# Reshaping a minibinder against a Flavobacterium DUF11 protein

The target is a DUF11 domain-containing protein from Flavobacterium, and the sequence used here may be just one of its domains.

Target sequence: MITGVSFAQSGSCNATLIVENNGNVRSTPVDGTYYSLILTNNGASTDTFLLSAKNSNSSCANTDGSPTGTNVSLTTNFINSEKSPISEMTLSPGQSVNFYLHITVPTGTPADKWSCNRIMATSKNCTNYSTDTVLHTYVINPVND

Starting binder, 63 residues: KRKRYSIFVSIDGKPYMVLEKVDKDGNVKVNKKSKAFTKEQVEEYVKILEKKGYKVLYNEHLL

Predicted starting complex, target first:
């Protein structure tokens, strides 16, 4: 049988990356936080997606309209439900997988600042195909009770 | 240590903003300073905010 070549070549790649419950905006104390992510392969072929997170402070707008020049950089790490680090996932057609982005706050990061990250899942099967989502993380001020 | 939350609000298709407070008349103050809310405050304020047409997100702070 055709090994999926025709599906991959015709733009058969289709994937969705979302944050659970549309939770693209959240706060973090100094101890960090997690975003719960869901990747779905809507395509017709099994595909492997390379995960990446980029600091997007310079190309992002803060949700409150504040200047991005004072945004902070936070540390990102993808993990599975067992909290083991991951960098890619292989999904069958129609499969959804829940995974997490662990945000940690570097020591000395000022509070009451935004950080913006673009999260991408890049297909290994389809040239130049990726799906993404944008996260806005607010570093809370520890003195606010 | 008791659980604390942040609340974020959106109205009229605008991106989410950090909730600072909801006053006694239901007027909303957003941005500039974060506020840590109790679970009881979250439950109360979500009702007020949704009734006024806001979409609401909130998250628990890790302990």
């Amino acid at each position: 049988m055709i090994t999926g070549v025709s599906f991959a070549q015709s733009g058969s790649c289709n994937a969705t990356l979302i944050v659970e419950n549309n939770g693209n905006v959240r706060s973090t104390p100094v101890d960090g936080t997690y975003y719960s992510l869901i990747l779905t392969n809507n395509g017709a072929s099994t595909d492997t997606f390379l995960l990446s997170a980029k600091n997007s402070n310079s190309s992002c707008a803060n949700t409150d309209g504040s200047p991005t020049g004072t945004n902070v950089s936070l540390t990102t790490n993808f993990i599975n439900s067992e909290k083991s680090p991951i960098s890619e996932m292989t999904l069958s057609p129609g499969q959804s997988v829940n995974f997490y982005l662990h945000i940690t706050v570097p020591t000395g990061t000022p509070a009451d600042k935004w950080s913006c990250n673009r999260i991408m899942a890049t297909s290994k099967n389809c040239t130049n195909y990726s799906t993404d989502t944008v996260l806005h993380t607010y570093v809370i001020n520890p003195v606010n009770d | 240590k008791r659980k604390r939350y942040s609340i974020f609000v959106s109205i009229d298709g605008k991106p989410y903003m950090v909730l600072e407070k909801v006053d006694k008349d239901g007027n909303v103050k957003v941005n500039k300073k974060s506020k840590a809310f109790t679970k009881e405050q979250v439950e109360e304020y979500v009702k007020i905010l949704e009734k006024k047409g806001y979409k609401v997100l909130y998250n628990e702070h890790l302990l």

The target's site includes the strand segment V25–S27 with its flanking loops, a loop carrying T63 and D64, strand residues D112, W114 and Y138, and the loop from I140 onward.

Nothing here was measured: every structure and every effect on binding comes from computational prediction. Swaps are always made in the binder. Each trial is compared with the reference, the best design so far, which at first is the starting binder.

## The binder's strands and the target's N21–S27 stretch

Trial 1 pairs R4→H in strand 1 with L57→E in strand 4. R4 only grazes target D145, while L57 brushes target N21, N22, G23 and V25. The pair is a predicted impairment to binding. The variant has no reliable placement on the target. Glutamate may be a poor neighbour for a nonpolar valine, but this trial cannot separate the swaps.

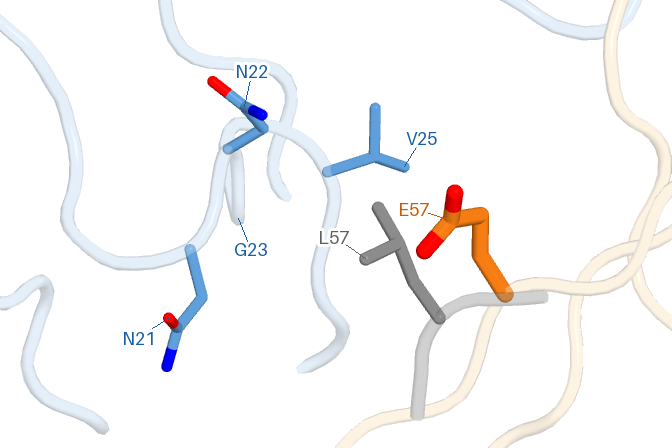
Binder L57→E beside target N21, N22, G23 and V25, with the old side chain gray, the new one orange and target residues blue. Dashes in these pictures mark polar contacts in a single prediction; the description keeps to bonds found in a majority of the models.

Trial 2 changes the binder by K29→S and L57→M. K29, in strand 3, has no lasting contact with the target, and L57 lies lightly against target N21–G23 and V25. What follows for binding is a predicted impairment, again without a dependable pose. Methionine keeps position 57 nonpolar, and such faint contacts do not explain the result.

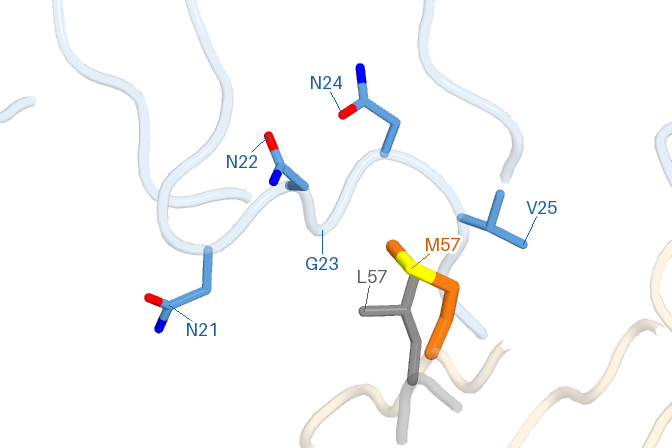
Binder L57→M beside target N21–V25.

Trial 3 combines V18→F and N59→T. Loop residue V18 rests against target W114 and Y138. N59, in strand 4, leans on target R26 and hydrogen-bonds to S27, including its backbone. The variant is predicted to bind less strongly, and its position is uncertain. Phenylalanine could crowd the aromatic rings, or threonine could be too short to reach the target's backbone.

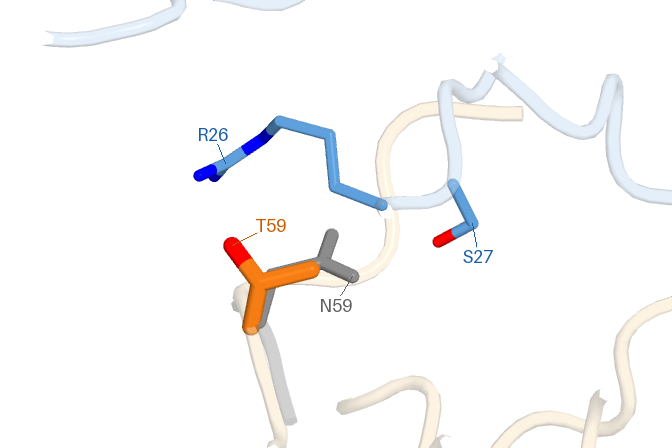
Binder N59→T near target R26 and S27, with the variant laid onto the reference pose.

Trial 4 makes the single swap Y16→D. This loop tyrosine lies against target V25 and hydrogen-bonds through its backbone to target T63. The swap is predicted to be a wash, so it is not kept. The binder adopts a different pose, in which D16 forms backbone hydrogen bonds with target V25 and S27, and both touches R26 and makes a salt bridge with it. The new charge pairing may offset what the old arrangement provided.

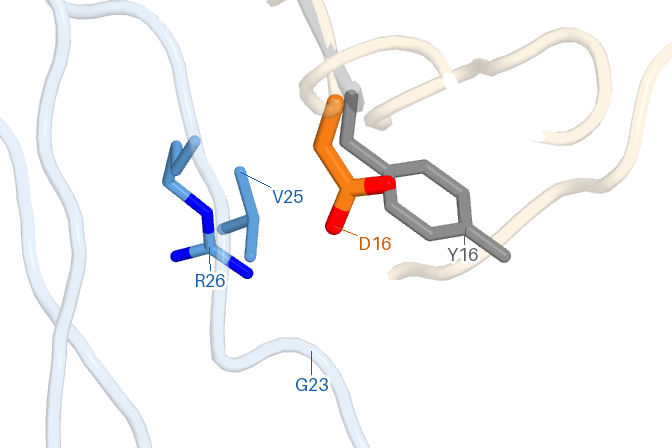
Binder Y16→D near target G23, V25 and R26, with the old binder laid onto the new pose.

## The aromatic patch and the target's C-terminal end

Trial 5 introduces F8→Q in strand 1 and L62→D in strand 4. F8 nestles among target V25, R26, S27, W114 and Y138, whereas L62 just reaches target P29 and D31. Binding is expected to suffer, and no trustworthy pose emerges. A polar amide would replace the ring poorly, and the aspartate might repel target D31, so either swap could be responsible.

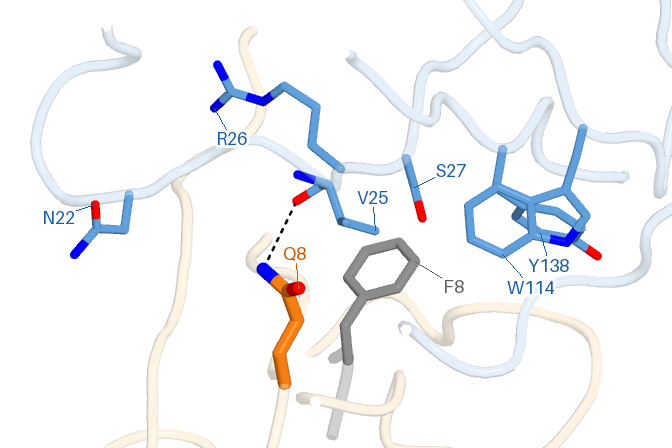
Binder F8→Q among target N22, V25, R26, S27, W114 and Y138.

Trial 6 joins S34→Y with N59→E. Loop residue S34 hydrogen-bonds to target D112 and N144 and sits against Y138 and I140, while N59 bonds to target S27 beside R26. This variant is expected to bind less strongly, with no settled placement. Tyrosine may be too large for the serine's niche. Glutamate could attract target R26, but it lacks the amide hydrogens that asparagine can offer a backbone carbonyl.

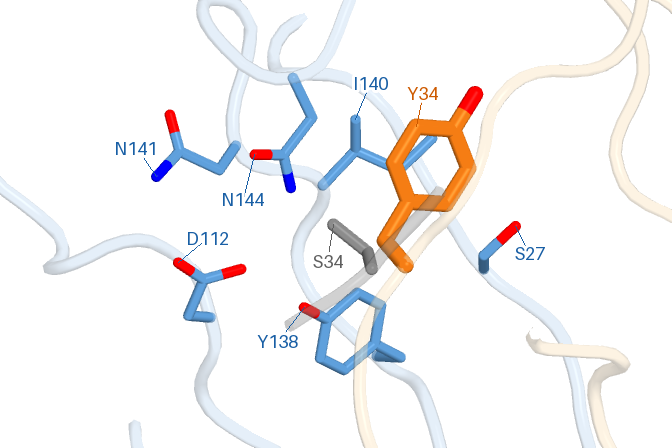
Binder S34→Y with target S27, D112, Y138, I140, N141 and N144.

Trial 7 takes R4→H alone, where the arginine makes only glancing contact with target D145. The computed verdict is a probable impairment, with the pose left in doubt. Histidine is shorter and mostly neutral, so lost electrostatic attraction is possible, though so slight a contact explains little. This swap could account for trial 1 by itself, which leaves the effect of L57→E unknown.

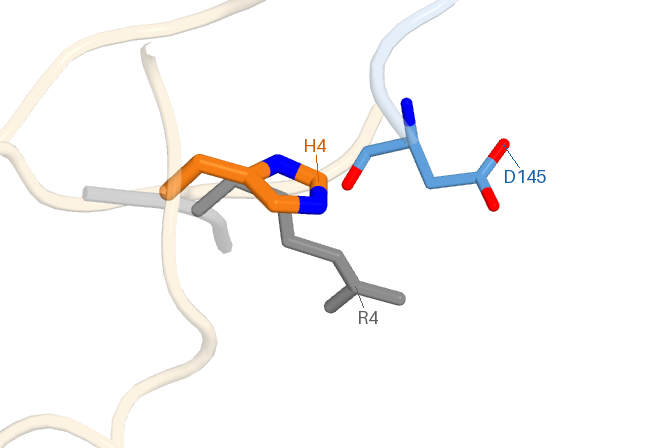
Binder R4→H near target D145, with the variant laid onto the reference pose.

Trial 8 alters neighbouring loop residues with K33→H and S34→F. K33 skims target D112, Y138 and N144, and S34 hydrogen-bonds to D112 and N144. The predicted consequence is impaired binding, and the binder finds no convincing position. As in trial 6, a ring replaces the serine, suggesting limited room there, although the accompanying swap again prevents a firm assignment.

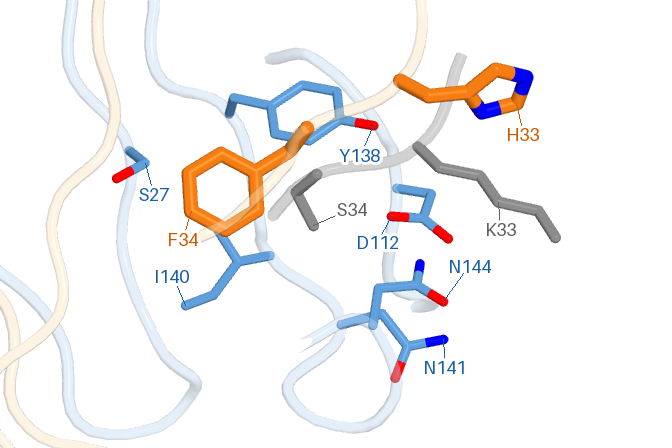
Binder S34→F and K33→H with target S27, D112, Y138, I140, N141 and N144.

Trial 9 brings together K32→E and H61→Y. Loop residue K32 hardly reaches target Y138, and H61, in strand 4, lies against target P29 and I140. The variant is predicted to bind more strongly and becomes the reference. Y61 keeps the histidine's partners, and E32 hydrogen-bonds to Y138 through its backbone. Binder K33 now rests on target D112, while S34 loses its bond to that residue. A larger ring may cover proline and isoleucine better, but the loop also adjusts, so neither swap earns sole credit.

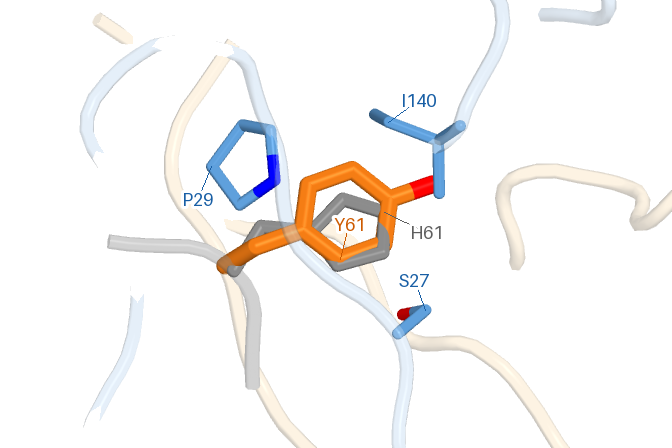
Binder H61→Y against target S27, P29 and I140.

Trial 10 makes F8→V alone. In the new reference, F8 contacts target V25, R26, S27 and W114. The swap is a predicted impairment, and the complex cannot be placed with confidence. Valine is nonpolar but much smaller. Together with the glutamine of trial 5, this suggests that the patch needs a broad hydrophobic surface such as a ring provides.

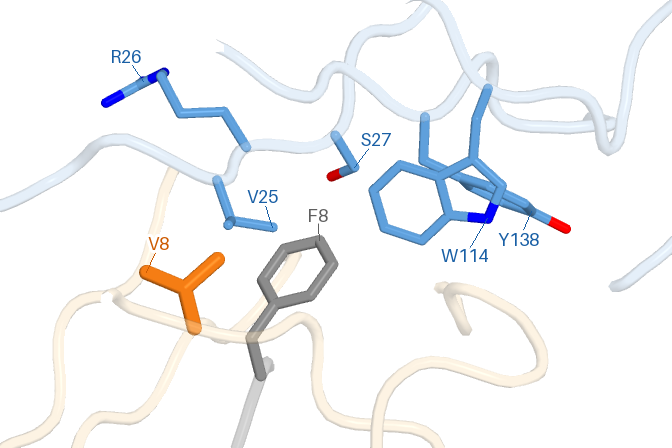
Binder F8→V among target V25, R26, S27, W114 and Y138.

Trial 11 changes the binder by V18→I, at a loop position that now has no consistent target contact. What follows is a predicted enhancement, and the variant becomes the reference. I18 reaches target Y138. Binder S34 regains its bond to target D112, touches I140 and bonds to the backbone of N141, while the contacts of binder E32 with Y138, K33 with D112 and L57 with G23 fall away. One extra carbon plausibly closes a gap where the phenylalanine of trial 3 may have been too much.

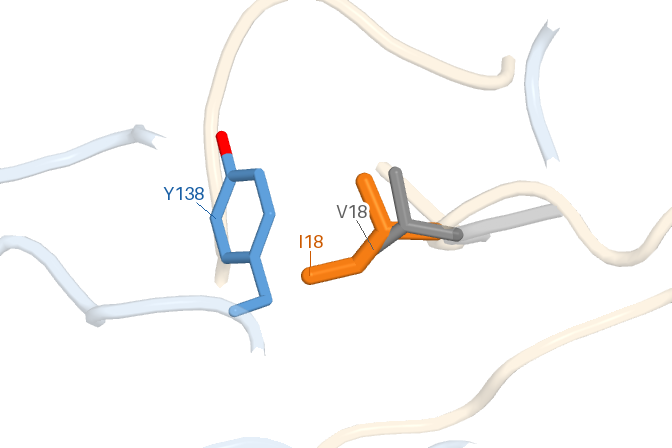
Binder V18→I beside target Y138.

## The T63 loop and the edges of the site

Trial 12 combines the loop swaps P15→I and Y16→H. P15 rests on target T63, and Y16 lies against target V25 with its backbone bonded to T63. The variant is predicted to bind far less strongly and has no reliable pose. Removing proline may loosen the loop that presents this backbone bond, although histidine's share is unknown.

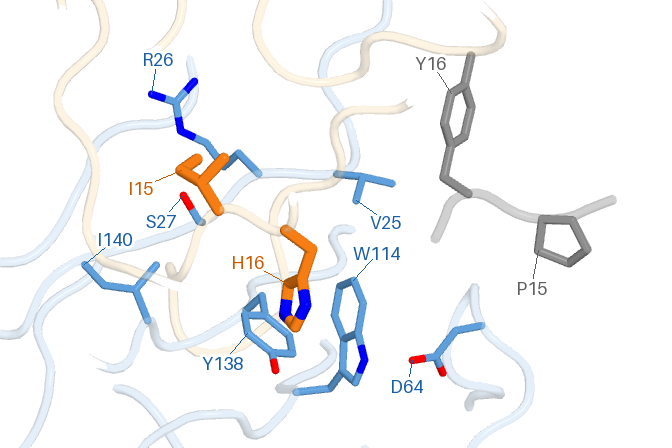
Binder Y16→H and P15→I with target V25, R26, S27, D64, W114, Y138 and I140, the variant laid onto the reference pose.

Trial 13 pairs S6→G in strand 1 with L62→R in strand 4. S6 hydrogen-bonds to target S27, and L62 only brushes target P29. The pair is a computed impairment, and a large one, leaving the binder's position unresolved. Glycine removes the hydroxyl and tends to destabilize strands, which offers a likely explanation. Both variants at position 62 have fared poorly, however, so the leucine may matter too.

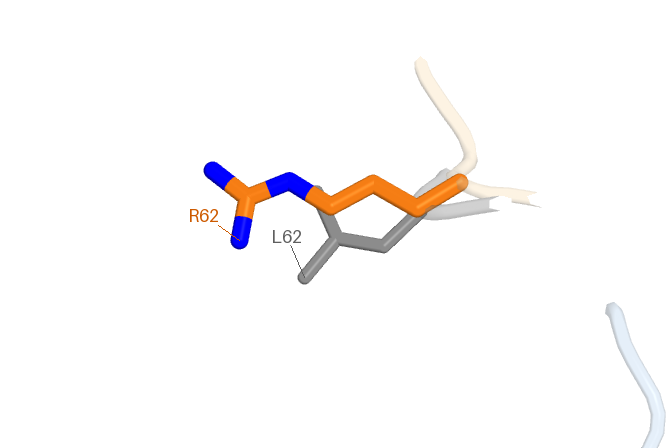
Binder L62→R, with no target residue close enough to be drawn.

Trial 14 introduces Y16→P and L63→V. Y16 contacts target V25 and T63, while L63 ends strand 4 against target P142 and D145. No net effect on binding is predicted, and the reference stands. P16 preserves both the V25 contact and the backbone bond to T63, whereas the shorter V63 merely grazes D145. The tyrosine ring therefore seems dispensable, unless the two swaps offset each other.

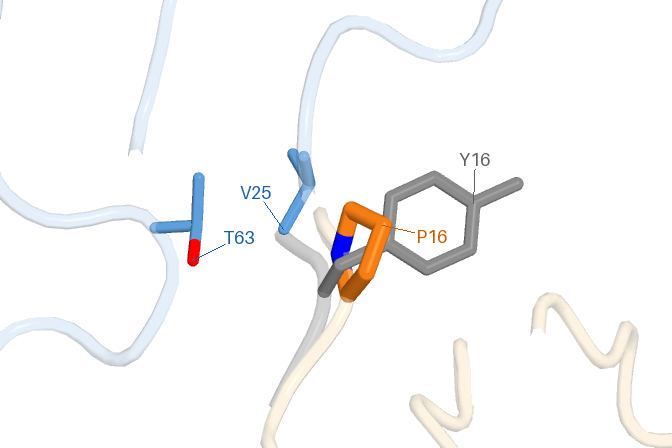
Binder Y16→P beside target V25 and T63.

Trial 15 makes M17→G and N31→I, at loop positions that both press against target D64. The variant is expected to bind far more strongly and becomes the reference. G17 just touches target T63, and I31 has no persistent target contact. Elsewhere, binder I18 gains target W114, L57 gains G23 and Y61 gains S27. Binder F8 loses target Y138, S34 loses its backbone bond to N144, and N59 keeps only its bond to the backbone of S27. Easing off D64 may let the binder seat better, but the swaps cannot be credited separately.

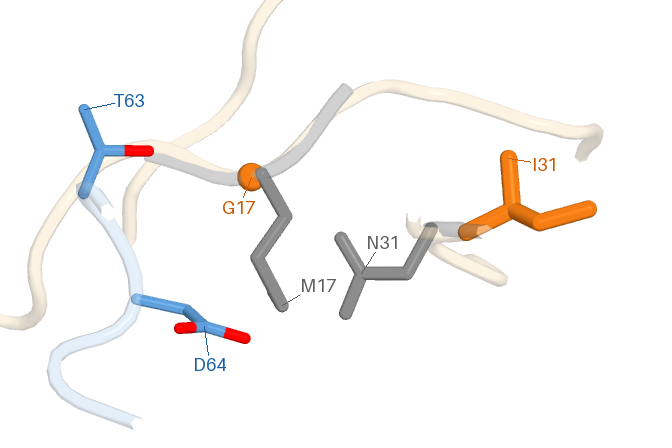
Binder M17→G and N31→I near target T63 and D64.

## The hydrogen bonds around Y138 and S27

Trial 16 combines Y16→L and S34→H. Y16 touches target V25 and shares a backbone bond with T63. S34 bonds to target D112 and the backbone of N141, and lies against I140 and N141. The predicted outcome is a large impairment. L16 only skims target T63 and D64, and H34 rests on Y138 and I140 without the serine's hydrogen bonds. Binder L57 also loses target V25, and Y61 loses S27. Since position 16 has tolerated other changes, and every ring at 34 has accompanied a decline, histidine is the likelier cause, though it is not isolated.

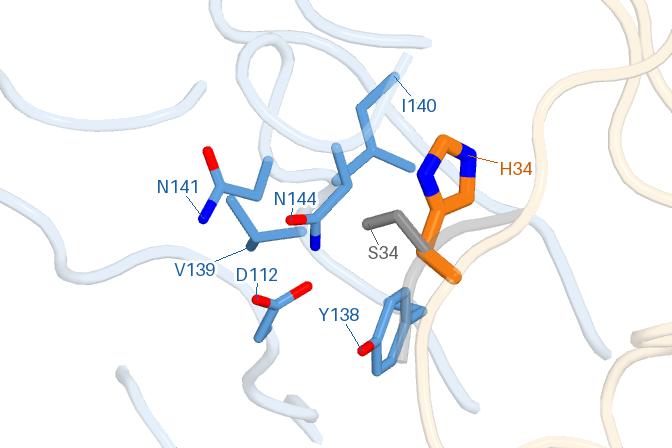
Binder S34→H with target D112, Y138, V139, I140, N141 and N144.

Trial 17 changes the binder by K33→D and N59→L. The backbone of K33 now bonds to target Y138, and N59 leans on target R26 while bonding to the backbone of S27. A severe impairment is predicted, with no dependable pose. Leucine's side chain cannot hydrogen-bond, and aspartate may put negative charge near target D112. Either could contribute.

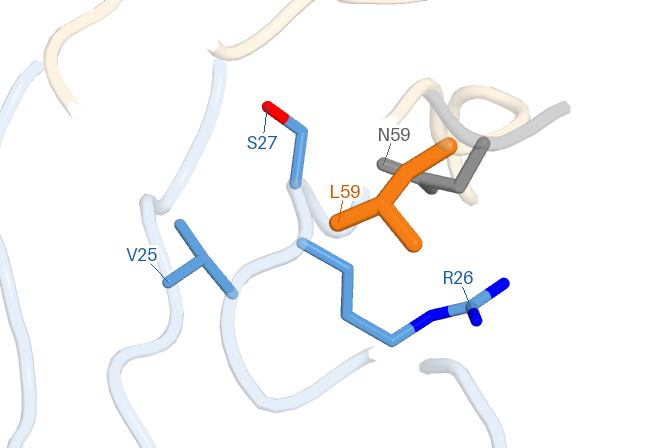
Binder N59→L near target V25, R26 and S27, with the variant laid onto the reference pose.

## The whole interface

The best design is the reference from trial 15, carrying M17→G, V18→I, N31→I, K32→E and H61→Y. It is predicted to bind far better than the starting binder, and its interface is modelled with confidence.

Final binder: KRKRYSIFVSIDGKPYGILEKVDKDGNVKVIEKSKAFTKEQVEEYVKILEKKGYKVLYNEYLL

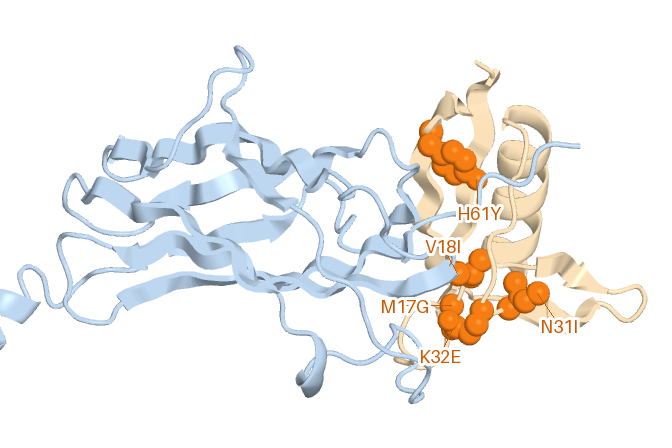
The final complex, with the target pale blue, the binder pale orange and the side chains that differ from the start shown as orange spheres.

The predictions favor a hydrophobic centre, with binder F8 spread over target V25–S27 and W114, and a medium branched side chain, I18, against target W114 and Y138. These positions have the clearest support, from single swaps. Binder Y61 adds a ring over target S27, P29 and I140, while L57 and L63 cover target G23 and V25, and P142, respectively.

Around that centre, the predictions favor compact polar residues: binder S6 and N59 at target S27, and S34 at target D112 and N141. The evidence for these comes only from paired swaps. Binder P15 and the backbone at 16 meet target T63, and the combination of G17 and I31 is preferred to side chains that press on target D64. Binder K1 forms a salt bridge with target D31, and E32 bonds to target W114, despite sitting close to the like charge of D64.

The changes to avoid, on these predictions, are a small or polar side chain at binder position 8, histidine at 4, and probably rings at 34 or the loss of the hydrogen-bonding side chains at 6 and 59.